# Editing a minibinder against a VapC family ribonuclease

Target, a VapC toxin family PIN domain ribonuclease from Burkholderiales: MEPAVSLFLDACTLIYRFEGAAPFRTAAVDLLAQLTAPQASAELLVSRLSVLECRVKPLREGNAALLKRYDDFFAAVRIVELSAVVVDAATQLRARYGLKTPDALQAACAFAASERPVFVTADAGFTKVAGLDVRLISQV

Starting minibinder, 74 residues: MSEEEFEKLVREAIRFLKRFWNELAERKKTDLKVVRIVRKKEGDDTNVYFEFASGHITRYSEREVIALYNLFKD

Predicted complex (target, then binder):
Amino acid sequence: MEPAVSLFLDACTLIYRFEGAAPFRTAAVDLLAQLTAPQASAELLVSRLSVLECRVKPLREGNAALLKRYDDFFAAVRIVELSAVVVDAATQLRARYGLKTPDALQAACAFAASERPVFVTADAGFTKVAGLDVRLISQV
Amino acid sequence: MSEEEFEKLVREAIRFLKRFWNELAERKKTDLKVVRIVRKKEGDDTNVYFEFASGHITRYSEREVIALYNLFKD
Repeated sequence: MEPAVSLFLDACTLIYRFEGAAPFRTAAVDLLAQLTAPQASAELLVSRLSVLECRVKPLREGNAALLKRYDDFFAAVRIVELSAVVVDAATQLRARYGLKTPDALQAACAFAASERPVFVTADAGFTKVAGLDVRLISQV
Repeated sequence: MSEEEFEKLVREAIRFLKRFWNELAERKKTDLKVVRIVRKKEGDDTNVYFEFASGHITRYSEREVIALYNLFKD
């Protein structure tokens, strides 16, 4: 089996892609298309936390179509669970880098899934995390 | 999902991704256009190989193809 690039998408990336107004949606699509462009196979990864965060608004608003879009996407990707190991790693990341708890959990999930995760986000605060290959959605 | 529904979705996803990447290659003026697609059962998995005019070959599982489709459609 040939190696794939591990693309870890945080919750803001998914929200920009599926719910974002232009120009935020366009920026997310452009970056994701570039990262999945045909010179490398890509495995898409999300945290279980993003499943929670993306589904709150469509559930609250009764937006069945959006909920179905998210659930179809989540059914087809690898979901990293918030295990004890992940929580312990997030604790260390929060202590070291001052990340807020949700961000620390996202970064910890990325490291749990890959030795060299490519981490897609709109939050530049992740760029200080050593070993995390951060790819920023363009700020418009 | 039934086996028939899954197979239909995979075929739809493959057609979409070929078009999507070819349109991207035209916009970016690259030779990363899809020229061949092969579906191959390899052990417990069925994989989809996209061969590009550049000579590069990428491999995705059918589940990964569906994930990319869901990420980019619309």

The target site combined a hydrophobic patch (L9, F18, L32, L44 and F73, with R17 alongside), a helical face from V29 to T36, a loop from A37 to A40 leading into a strand, and another helical stretch from R69 to A76. The starting binder set its first helix against target A33, its strands along the loop, and its second helix over the patch. All structures and binding outcomes here came from computation, and none was measured.

## The binder's loop and second helix

The first candidate was L32G, and its predicted change in binding was negligible. Binder L32 had rested on target P38 and Q39, whereas glycine kept no stable contact. That leucine seemed dispensable, and the starting design remained the parent sequence, meaning the best design so far.

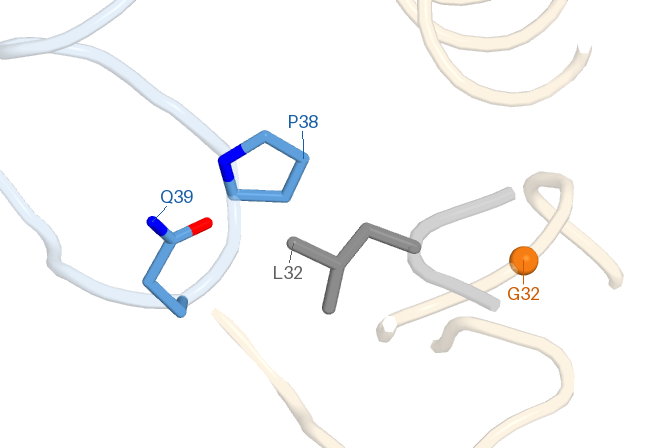
Binder edit L32G beside target P38 and Q39, with the old side chain in gray, the new residue in orange and the target in blue. These views use one predicted model apiece and draw its polar contacts as dashes; some don't hold up in repeat predictions, and the text doesn't count them.

Against the parent sequence, L71V was computed to bind worse and was dropped. In the second helix, leucine had reached target L32, L44 and F73. Valine kept the backbone hydrogen bond to target R17 but packed only against F73, probably because it was too short to span the patch.

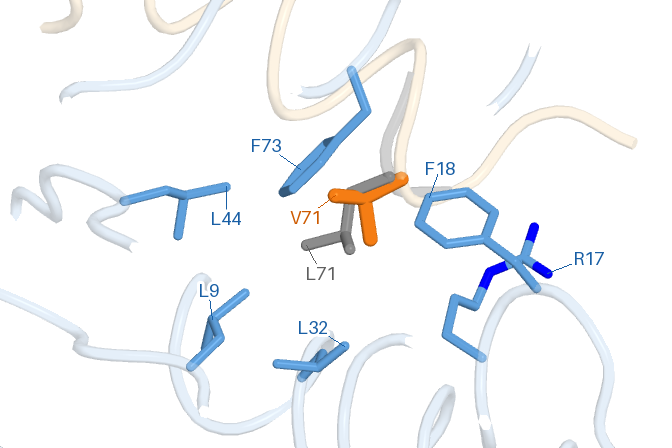
L71V among target R17, L32, L44 and F73.

N70Y improved predicted affinity for the target and was carried forward. Asparagine had hydrogen bonded to the backbone of target D72 and touched F73; tyrosine gave up that bond and lay against both. Binder L71 also gained target L9 and F18, and binder A67 gained V77, suggesting that the broad ring helped seat the helix.

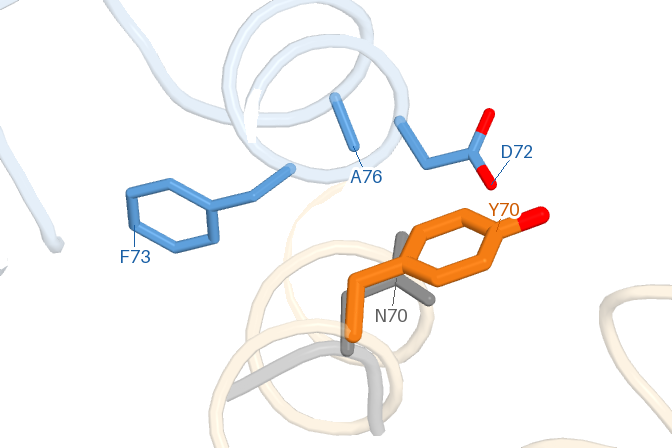
N70Y with target D72, F73 and A76.

## The binder's strands and the adjoining helices

Under T58H, predicted affinity held steady. Threonine in the third strand had hydrogen bonded to the target backbone at A37 and Q39. Histidine bonded at P38 and Q39 and covered more of the loop, but binder Y60 lost its bond to target T36. The changes may have cancelled, and threonine stayed.

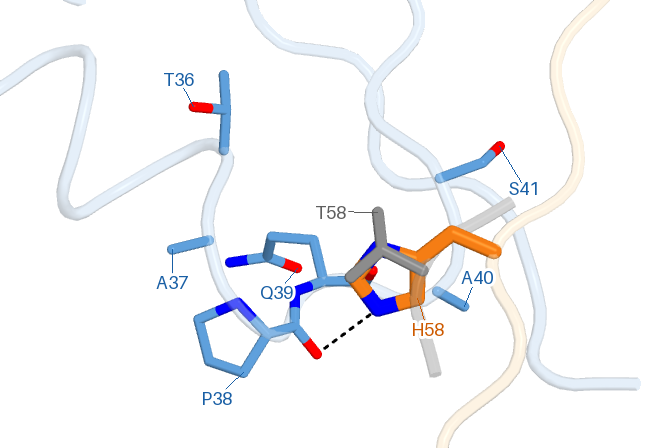
T58H along target T36 through S41.

In silico, the R63K variant's affinity was on par with the parent sequence, which was kept. Lysine still touched target A76 but lacked arginine's hydrogen bonds to the A75 and A76 backbone, so those bonds from the second helix apparently added little.

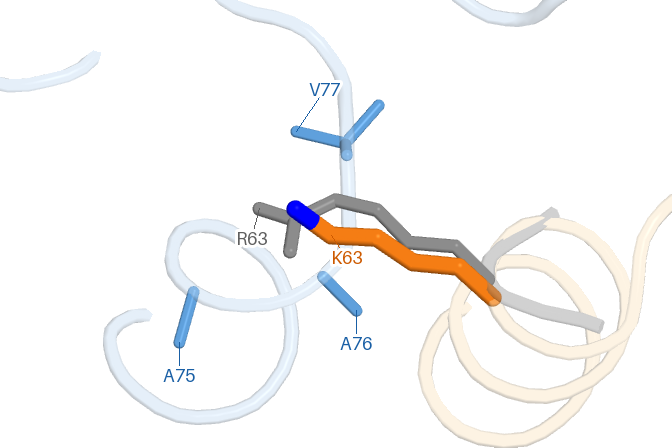
R63K near target A75, A76 and V77.

For L71F, the modelled change in binding was too small to displace leucine. Phenylalanine preserved contact with target L9, L32 and F73 and the backbone bond to R17, while trading packing against F18 for R17. The patch appeared to accept either large hydrophobic residue.

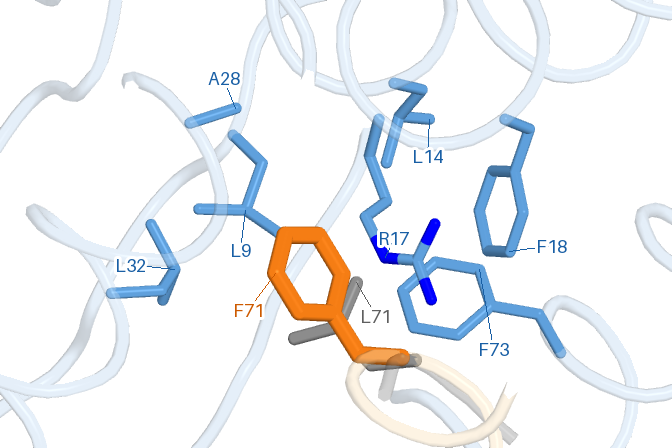
L71F among target L9, R17, F18, L32 and F73.

Compared with the parent sequence, F52K/I57E/L71K was predicted to be far worse and was discarded. Binder F52 had touched target A37, binder I57 had grazed Q39 and A40, and binder L71 had occupied the hydrophobic patch. No reliable bound arrangement emerged, so there were no new contacts to read. Burying a lysine charge was a plausible cause, though the strand edits could also have contributed.

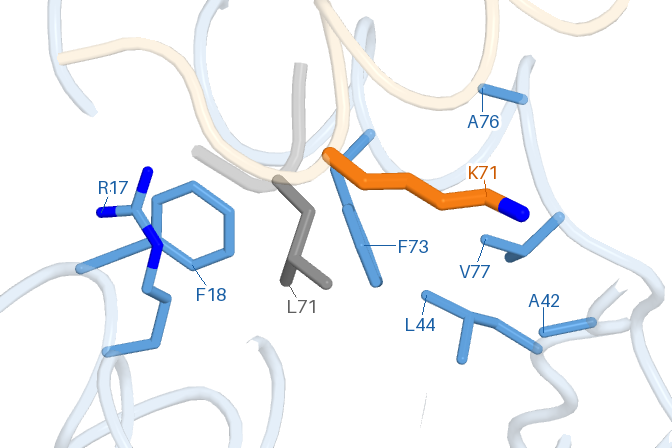
L71K with target R17, F18, L44 and F73.

W21M/H56Q/Y70R weakened predicted affinity and was set aside. Methionine in the first helix still met target A37, and arginine still met target D72 and F73. The clearest loss was in the third strand, where H56 had hydrogen bonded to the target backbone from P38 to A40 and glutamine only brushed P38. Binder I66 and A67 also lost target A76 and V77, respectively, so the cost may have been shared.

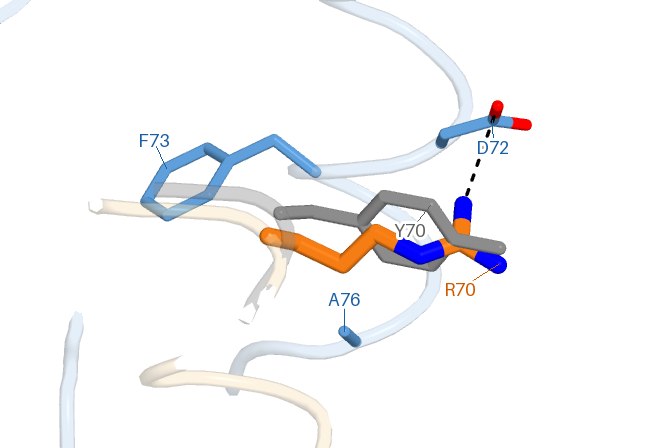
Y70R with target D72, F73 and A76.

## The first helix and the edges of the site

Under L24F/L32Y/I66V, predicted affinity went up, and all three edits joined N70Y in the parent sequence. Binder L24 had touched only target A33, while phenylalanine stretched across D30, A33 and Q34. Binder L32 by then barely reached target P38, while tyrosine lay against P38 and Q39. Position 66 met target A76 either way. The wider reach of the two rings was the likely explanation, although neither was tested alone.

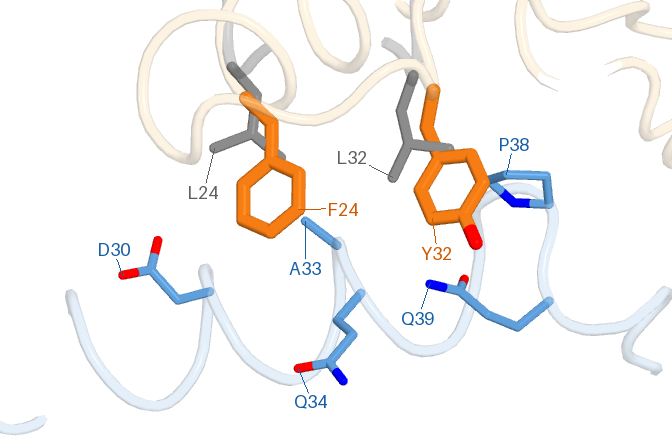
L24F and L32Y with target D30, A33, Q34, P38 and Q39.

The R63N variant's computed affinity was level with the parent sequence, so arginine stayed. Asparagine lost the hydrogen bond to the target A75 backbone and only skimmed A76, again suggesting that position 63 contributed little.

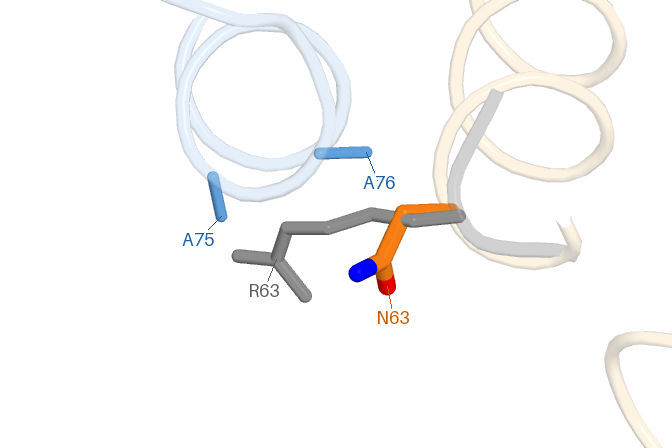
R63N near target A75 and A76.

For K29G/S54A/E64D, essentially no change in binding was predicted, and the candidate was not adopted. Binder loop positions 29 and 54 had no lasting target contact before or after. Aspartate eased the close approach of binder E64 to the similarly charged target E43, but hardly touched A42, E43 or L44. Any repulsion there was probably minor.

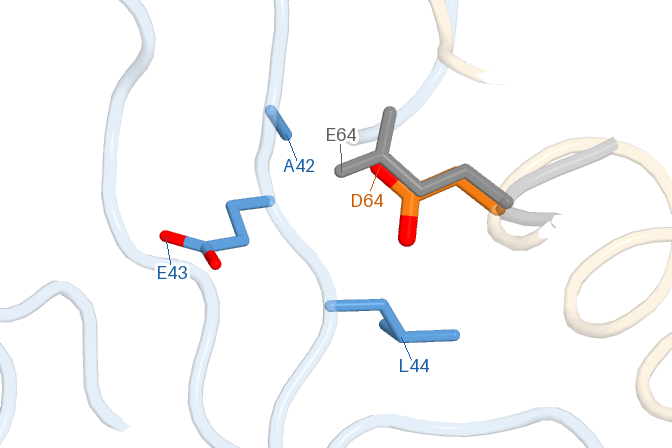
E64D near target A42, E43 and L44.

Set against the parent sequence, F20L/T58L/D74E was modelled as worse and was rejected. Leucine at 20 lost the first helix's phenylalanine contacts with target V29 and A33. Position 58 shifted from target S41 to P38 and A40, and glutamate at the binder's end did not keep aspartate's salt bridge to target R17. Any of these could have mattered, and conserving a charge had not conserved its pairing.

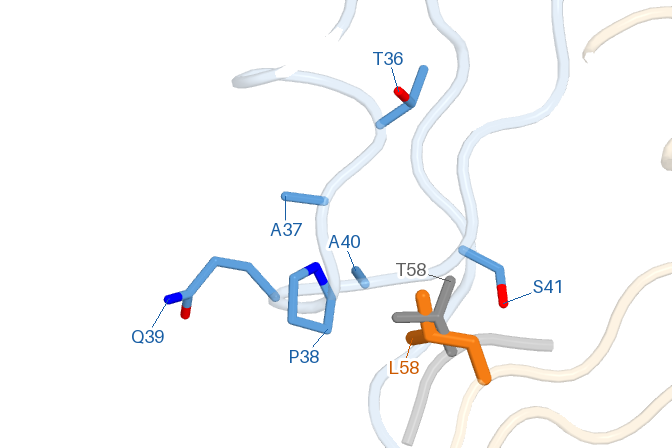
T58L along target T36 through S41.

W21Y left predicted affinity about where it was, and tryptophan was retained. Both residues hydrogen bonded to target T36 and touched A37, with tyrosine packing against A33 in place of T36. An aromatic ring bearing a polar group seemed to serve in either form.

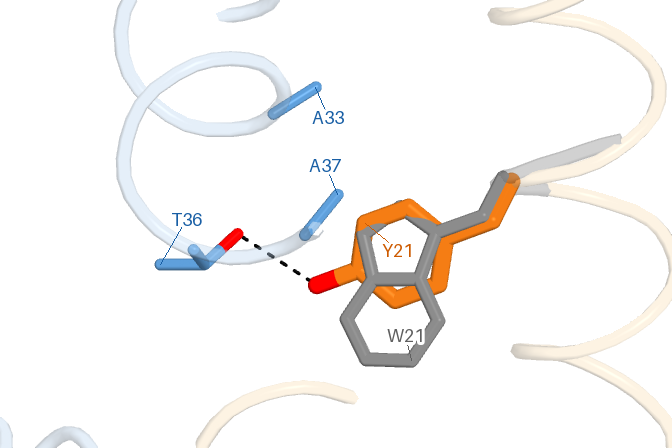
W21Y with target A33, T36 and A37.

## Across the target's loop and hydrophobic patch

Under Y60L/L68T/Y70Q, expected affinity went down, and the parent sequence stood. Leucine at 60 had no hydroxyl to bond with the target T36 backbone, and threonine at 68 lost leucine's packing against T36. Glutamine at 70 still met target D72 and F73 and added A76 and a backbone bond to R69, but binder L71 lost F18. A looser hold on T36, on the patch or on both could explain the result.

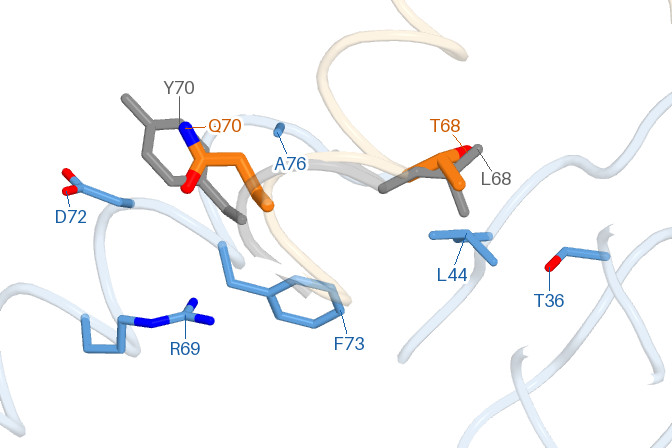
Y70Q and L68T with target T36, L44, R69, D72, F73 and A76.

In silico, the K28I/Y32I/H56F variant's affinity declined, and it was not kept. Binder K28 had formed a salt bridge with target D30, and binder Y32 had covered P38 and Q39; neither isoleucine held a contact. Phenylalanine at 56 added target Q39 to P38, apparently too little to compensate.

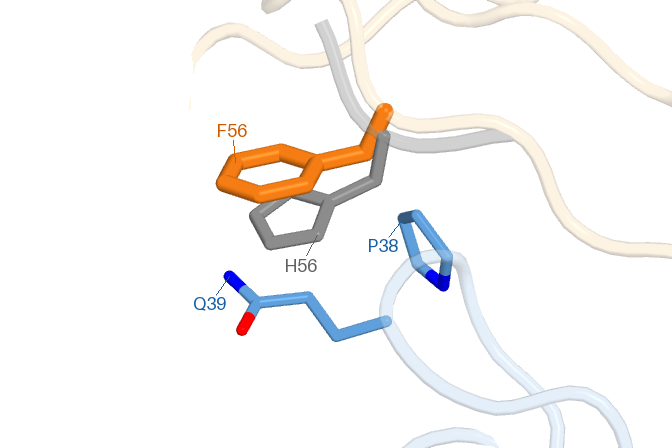
H56F beside target P38 and Q39.

For K28Y/F52V/L71V, the predicted change in binding was a decrease, so the parent sequence stayed. Tyrosine gave up the salt bridge to target D30, while valine at 52 still touched P38. Valine at 71 kept target F73 and gained L44 but lost L9, F18 and L32. Its earlier result alone made L71V a likely contributor.

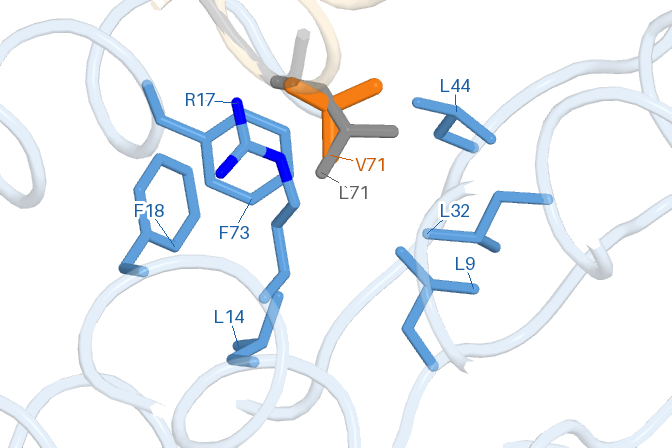
L71V among target L9, F18, L32, L44 and F73.

Relative to the parent sequence, S54Y/R59M/F72I was computed to be far worse and was discarded. Position 54 stayed clear of the target. Methionine at 59 lost target M1, and its backbone bond moved from S41 to A40. Isoleucine at 72 kept the backbone bond to target R17 but lost the ring's packing against L32 and A33. Disturbing strand and helix together may explain the size of the drop.

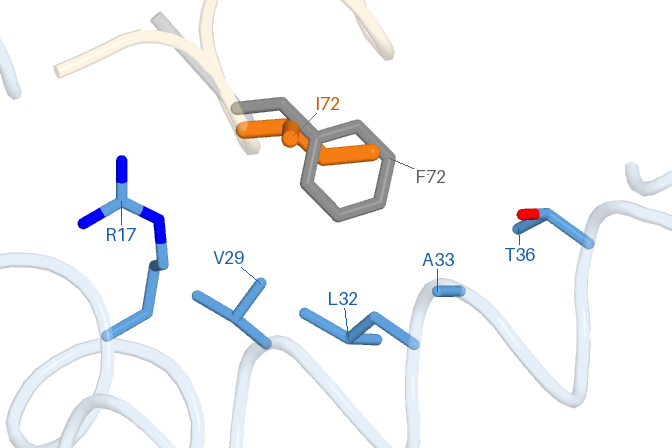
F72I with target R17, V29, L32, A33 and T36.

S54A left modelled affinity essentially unchanged and was not taken up. Neither serine nor alanine at this loop position engaged the target consistently.

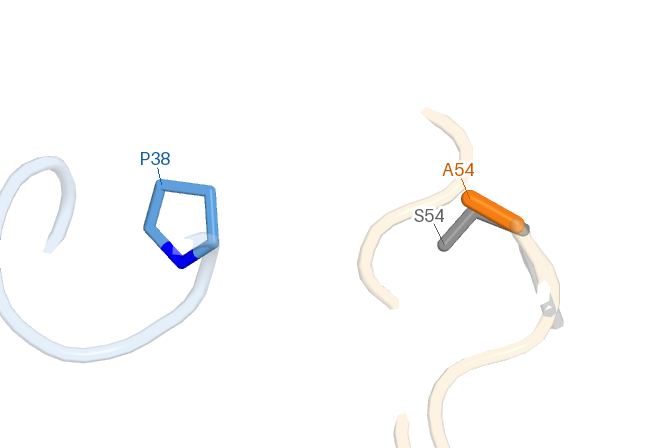
S54A with target P38.

## What the target wants from a binder

The best design carried L24F/L32Y/I66V/N70Y. It had a confidently modelled interface and was predicted to bind far better than the start.

Final sequence: MSEEEFEKLVREAIRFLKRFWNEFAERKKTDYKVVRIVRKKEGDDTNVYFEFASGHITRYSEREVVALYYLFKD

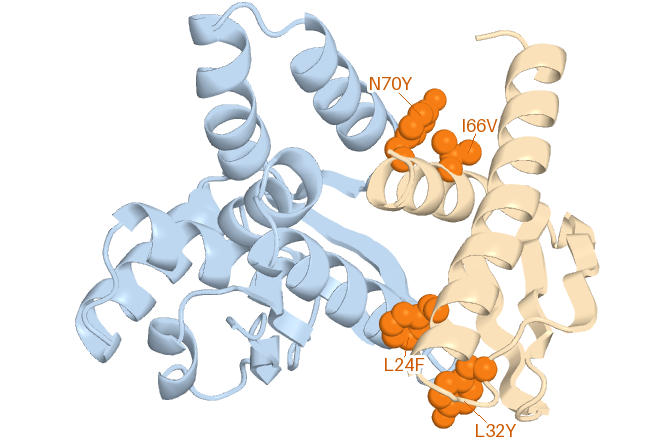
The final complex, with the target in pale blue, the binder in pale orange and the side chains of L24F/L32Y/I66V/N70Y as orange spheres.

The predictions favored large hydrophobic side chains at the end of the binder's second helix. The firmest evidence, from single edits, supported tyrosine at 70 against target D72 and F73, and leucine or phenylalanine at 71 in the hydrophobic patch. Grouped edits also pointed to keeping binder F72 against target L32 and A33.

Elsewhere, also on grouped evidence, they favored aromatic rings at binder 24 and 32 to cover the target's helix and loop. They supported retaining binder F20 on that helix, H56 at the loop, R59 beside target S41, Y60 and L68 at target T36, and the salt bridges from binder K28 to target D30 and binder D74 to target R17. Position 21 accepted tryptophan or tyrosine, and the edits tried at 29, 63 and 64, like S54A, made little difference.

The predictions argued against valine at 71, and against combinations that put charge into the hydrophobic patch or replaced contacting aromatic rings with smaller side chains.